The starting design is an 81-residue minibinder against the VRR-NUC domain of zebrafish Fanconi-associated nuclease 1. No design here has been made or tested, so structures and outcomes alike are computed.

Target sequence: VETLQDLIADVWSTQEGRVCALINWERFSTPQQAQSLVACLGGHFLSGVFLRMAKDYRHCRGGLPDLVVWSTSSNKYKLVEVKGPNDRLSQKQQIWLDELRKLGADVEVCHVT

Starting design: LKIRLALPAEERRVLANPGNRRARQYREAIERAARRLGDDEVYAYFSSFFYDALEALERLIREFGQDETVRELEALYRRNQ

Predicted complex (target, then binder):
């Protein structure tokens, strides 16, 4: 039986790239590429975000950062909200940035021209 | 600086288009983040990682129920402390 436990067992498992159903492993060129991002973000952060989404799933659509950038050599990352010249953070964006930072994420707002 | 995109081919093609203003804006944002990280080679994931997760989560909640899904995610969270 494919139970809920089987589907969310661990965010770090590399076997087949299918251990956690909440990560779309197929978006990556290789399982190793996906694993590198998961290693940078960390299980504390990822599991915390997933838990927060589950608790309030009807109201958490929108406001999440556009972009994640990471380095496999330093194991560091940044979540980036990209804003154009006249864009302002919406209330949903501000709430998510605060929540992500509470979970220890390195989040920045990048104003581009 | 080398930027390697972890994206489907069509999103990668959009970001490679030098005439696209949004692609230039995202490239600028990626370059600034890379400089802040202090690395000359970075990977970037454009715009769908968390929303893929939310879509999958909504399916789990529909199938198993919100209370059950929250309990299992609480357990996962505790294991990752």

The binder's second strand pairs with the target strand spanning D66 to W70, and helix 2 covers the neighbouring sheet. Helix 3 settles between the target's helices and its R61 loop, while helix 4 runs along the target helix from H44 to K55.

Binder E72, in helix 4, touches target L4 and hydrogen-bonds to Q5. What does E72->Y do?

Prediction: The modelled interface holds about level, and the mutation is set aside. The tyrosine gives up both contacts and only grazes target W12 and R18, suggesting that the glutamate contributes little.

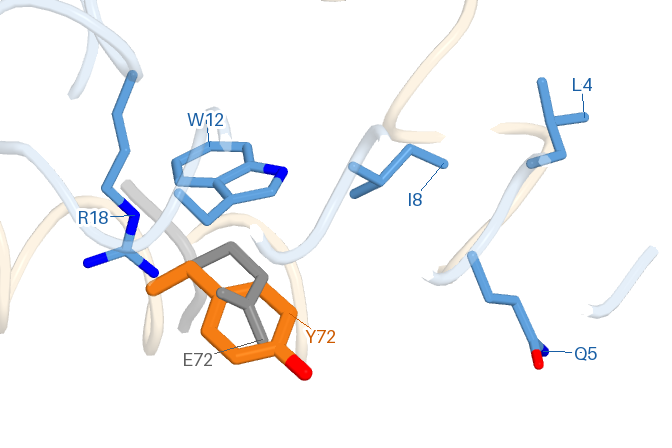
E72->Y near target L4, Q5 and W12, with the old side chain gray, the new one orange and target residues blue. Only one of the repeated predictions is pictured each time, with dashes for its possible hydrogen bonds; the text follows the consensus of the predictions, so the two can differ.

Nearby, binder V70 rests against target A54 and K55. How does V70->Q fare?

Prediction: There is no clear gain or loss, so valine stays. Glutamine merely brushes target L51, A54 and K55, so close packing here seems dispensable.

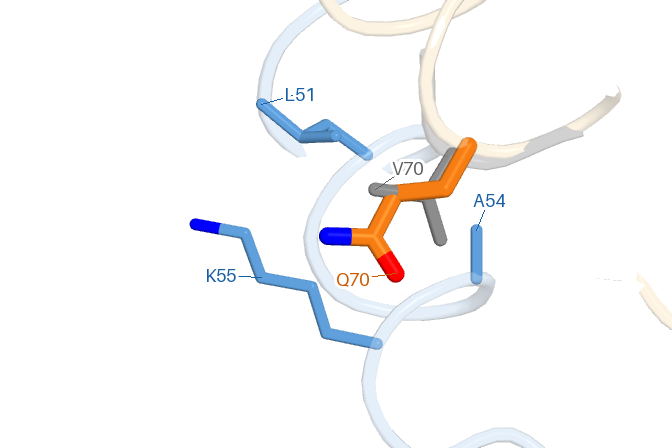
V70->Q beside target L51, A54 and K55.

Binder Q25, in helix 2, meets target V112. At the binder's tail, N80 touches target W12 and G43, and Q81 hydrogen-bonds to target H44. What follows from Q25->H, N80->Y and Q81->S?

Prediction: Little changes, and none is kept. Histidine and serine preserve the old contacts. Tyrosine adds packing on target H44 and a bond to the W12 backbone, with no net predicted benefit for the set.

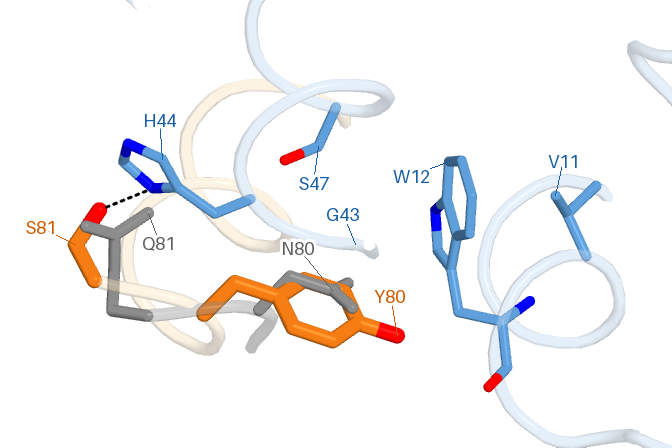
N80->Y and Q81->S near target W12, G43 and H44.

Binder F46, on the pairing strand, scarcely reaches target D66 and L67. What if F46->Y adds a hydroxyl?

Prediction: The modelled interface probably deteriorates, and phenylalanine stays. Tyrosine packs against target L67, but binder Y45 loses target W70. These shifts offer no clear explanation.

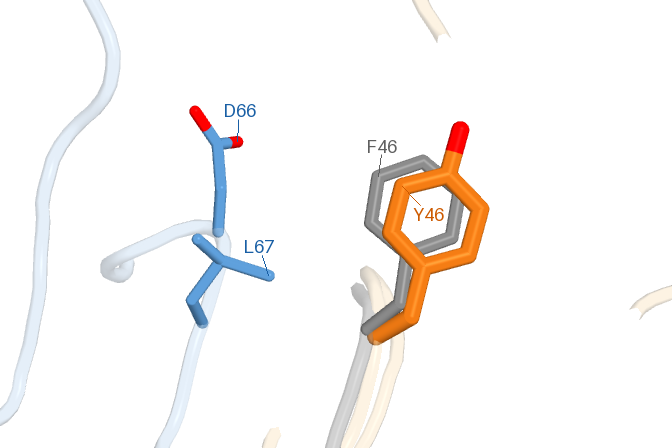
F46->Y beside target D66 and L67.

In helix 3, binder L57 lies against target L22, M53 and A54. What comes of shortening it with L57->V?

Prediction: The variant is roughly even with the best design so far and is not adopted. Valine loses target L22 but keeps M53 and A54, apparently enough hydrophobic contact.

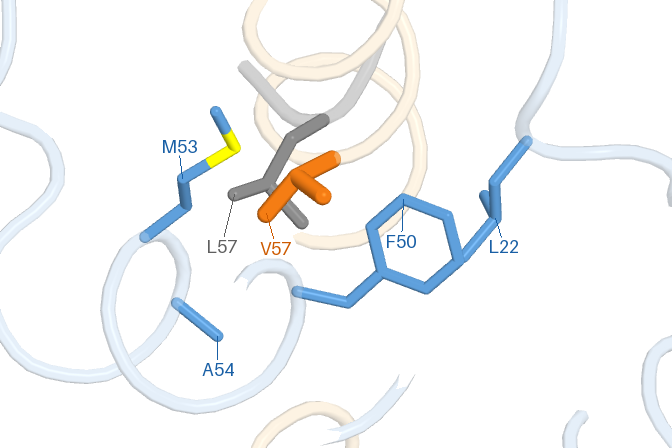
L57->V among target L22, M53 and A54.

Binder L37, in helix 2, touches target V69, W70 and K76 to K78. Binder T47's position, just past the strand, is still serine, backbone-bonded to target D66, and binder E72 meets target L4 and Q5. How do L37->I, S47->T and E72->A fare together?

Prediction: The modelled interface improves slightly, and all three carry forward. Isoleucine retains target V69, K76 and Y77, and alanine retains L4. Threonine keeps the backbone pairing, bonds to the target P65 backbone and packs along D66 to V68. Its extra methyl may snug up the strand's end, though no mutation is isolated here.

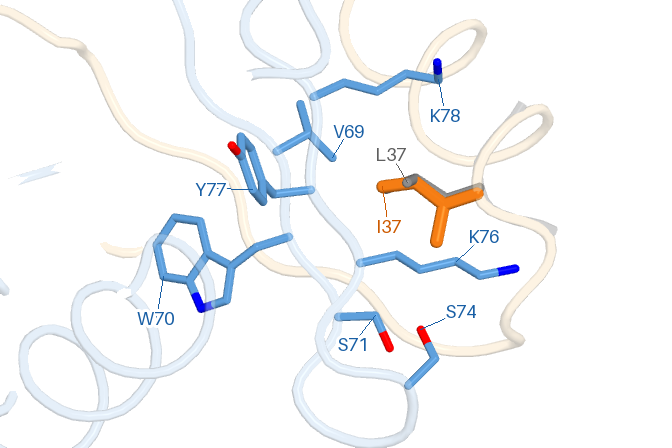
L37->I beside target V69, K76 and Y77.

Binder L57 now touches target L22, F50 and M53. What does L57->V do in this setting?

Prediction: Again the modelled interface is about unchanged, and leucine stays. Valine sits on target M53 and A54, a patch that seems to accept either side chain.

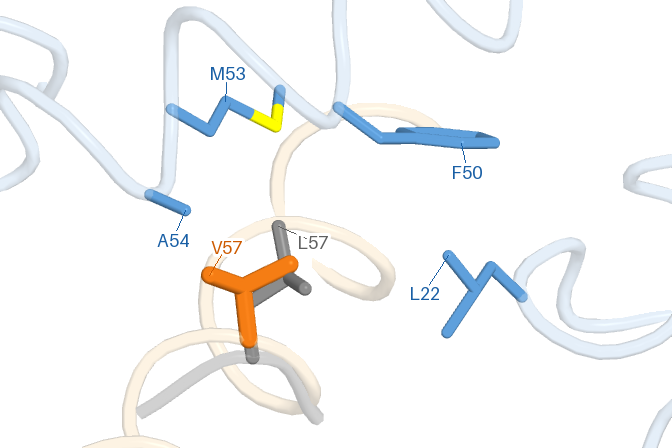
L57->V near target L22, F50, M53 and A54.

Binder R21, in helix 2, hydrogen-bonds to the backbone of target T113. What about R21->Y?

Prediction: Neither gain nor loss emerges, so arginine remains. Tyrosine also bonds to that backbone and packs on the residue, plausibly filling the same role.

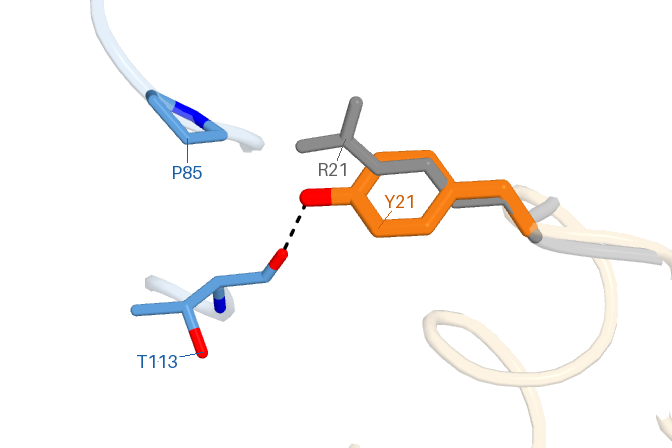
R21->Y near target P85 and T113.

Binder Y51, in helix 3, lies on target R61, G62 and L64, bonding to the backbone of the latter two. How does Y51->Q compare?

Prediction: This is a predicted loss, and tyrosine stays. Glutamine only skims target R61 and G62, so the ring's packing and the backbone bonds appear to go unreplaced.

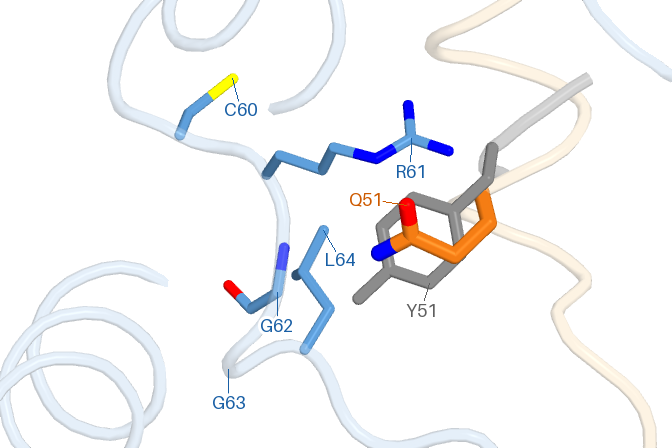
Y51->Q at the target loop from C60 to L64.

In helix 3, binder F50 touches target L46, V49, F50, M53 and L64. Binder E55 has no steady partner, and binder L57 meets target L22, F50 and M53. What do F50->L, E55->D and L57->V bring?

Prediction: A slight gain makes this the best design so far. Leucine keeps only target L64, valine rests on M53 and A54, and aspartate forms a salt bridge with R61. Since L57->V alone is neutral, the charge pair may help, but its effect cannot be separated from the leucine's.

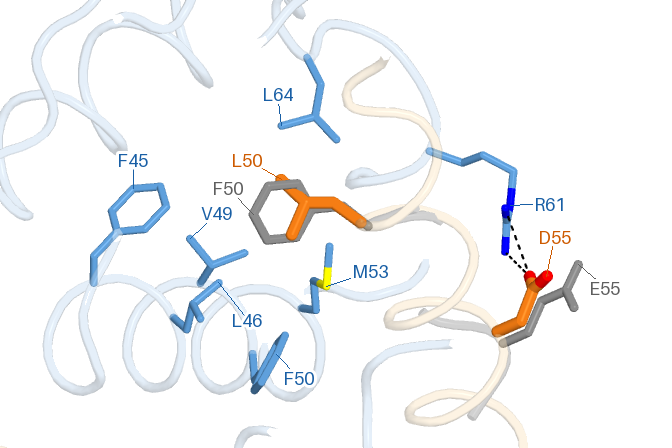
F50->L and E55->D near target M53, R61 and L64.

Binder Y51 still grips the target's R61 loop, binder D52 touches target N24 and pairs with R27, and binder Q81 bonds to target H44. What happens with Y51->Q, D52->E and Q81->S?

Prediction: The modelled interface stays about level, and the set is dropped. Glutamine now hydrogen-bonds to target R61, glutamate keeps the salt bridge and bonds to N24, and serine retains H44. These polar contacts may offset the missing ring.

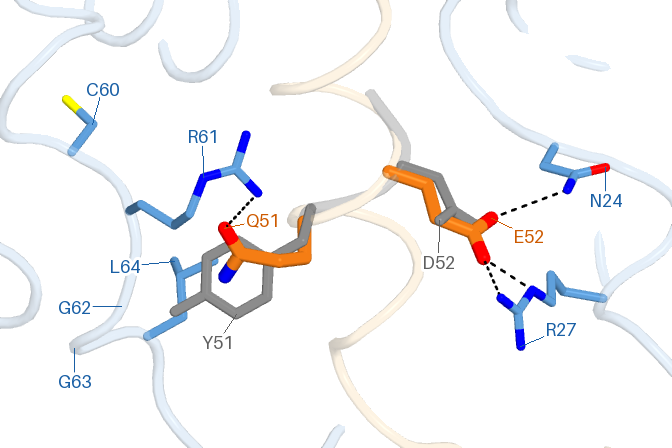
Y51->Q and D52->E near target N24, R27 and R61.

Binder A29, in helix 2, faces target V82 and C110. Binder L60, in helix 3, touches target L4, while binder Q66, in helix 4, meets target Y57 and bonds to the A54 and K55 backbone. What results from A29->R, L60->W and Q66->K?

Prediction: The modelled interface deteriorates, and none is retained. Arginine adds target H111 and V112, tryptophan adds I8 and L22, and lysine holds only K55. Binder E28, I30 and R32 lose contacts, so arginine may crowd helix 2, though any of the mutations could be responsible.

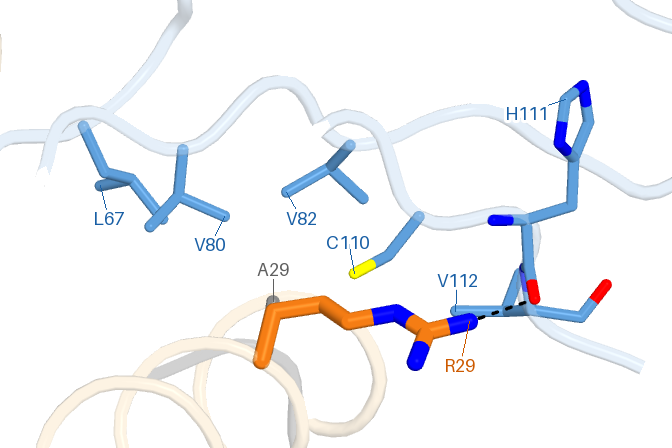
A29->R near target V82, C110, H111 and V112.

Binder A33, in helix 2, touches target V69 and K78. Binder E41, on the strand, grazes target S71, and binder R79, in helix 4, lacks a steady partner. How do A33->T, E41->T and R79->E fare?

Prediction: They make no appreciable difference and are left behind. Binder T33 adds target V80 and a bond to E108, binder T41 still grazes target S71, and binder E79 pairs with target R18. Packing lost elsewhere in helix 2 may cancel these additions.

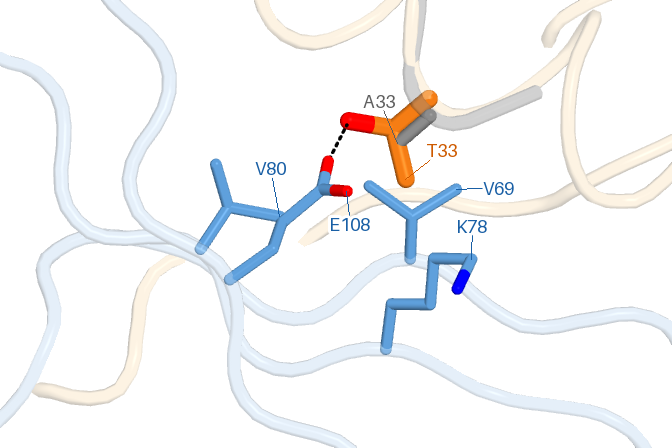
A33->T among target V69, K78, V80 and E108.

Binder T47 bonds to the backbone of target P65 and D66. Binder E58, in helix 3, touches target Y57 and pairs with R61, and binder L76, in helix 4, meets target S47. What do T47->Y, E58->V and L76->T do?

Prediction: The predicted loss is large, and all are discarded. Tyrosine leaves the backbone bonds for target R27, valine keeps Y57 without the salt bridge, and threonine meets I8 and bonds to W12. A ring may be too bulky at the strand's end, but the lost charge pair could also matter.

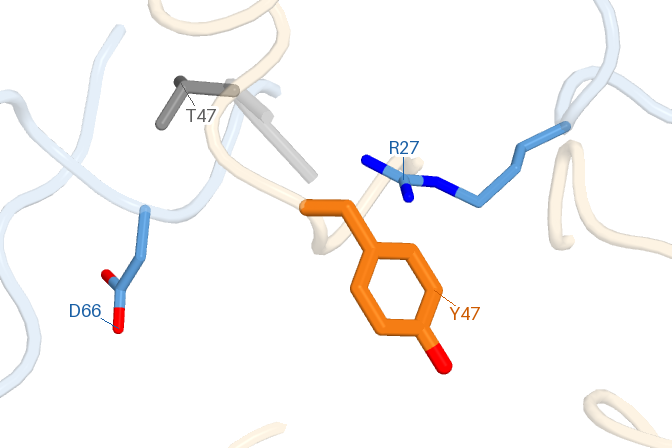
T47->Y near target R27 and D66, with the old binder laid onto the new pose.

On the strand, binder Y45 pairs with the backbone of target V68, touches R27, F28 and W70, and bonds to the R27 backbone. What does Y45->G do?

Prediction: The modelled interface improves, and glycine is kept. Only the pairing with target V68 remains at this position. Elsewhere, binder P8 gains target F28 and binder R22 bonds to the target V82 backbone, so removing the ring may let the surroundings settle.

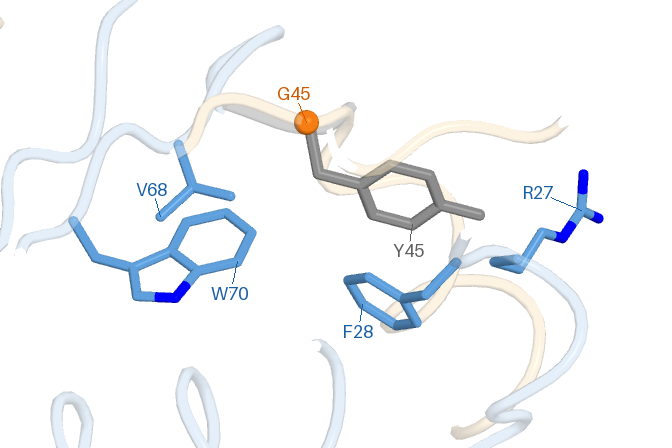
Y45->G near target R27, F28, V68 and W70.

The best design overall carries L37->I, Y45->G, S47->T, F50->L, E55->D, L57->V and E72->A. Its interface is confidently modelled, with a large predicted gain over the start.

Final design: LKIRLALPAEERRVLANPGNRRARQYREAIERAARRIGDDEVYAGFTSFLYDALDAVERLIREFGQDETVRALEALYRRNQ

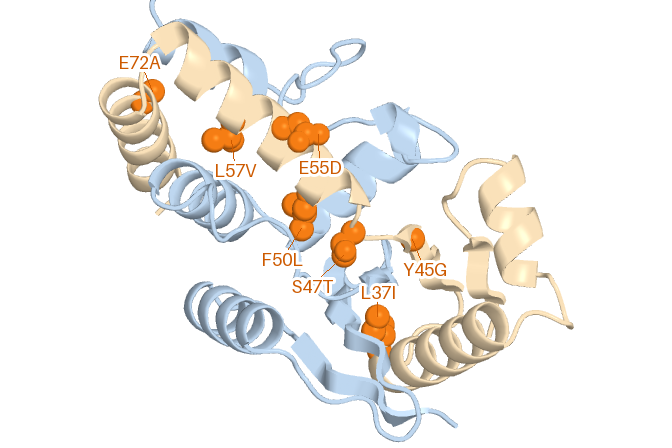
The final complex, with the target pale blue, the binder pale orange and side chains that differ from the start as orange spheres.

Against this target, the predictions favor backbone pairing through binder positions 43, 45 and 47, with glycine over tyrosine at 45 and a compact residue such as threonine at 47. In binder helix 3, they favor tyrosine at 51 against the target's R61 loop, and the best design places acids at 52, 55 and 58 opposite target R27 and R61. Modest hydrophobic side chains suffice at binder 50 and 57, while binder Y26, I30 and I37 cover the sheet, and binder L73 and Y77 cover the helices.

The predictions disfavor glutamine alone at binder 51 and probably tyrosine at 46. From combined mutations only, they also caution against bulk at 29, 47 or 60, lysine at 66 and losing the acid at 58.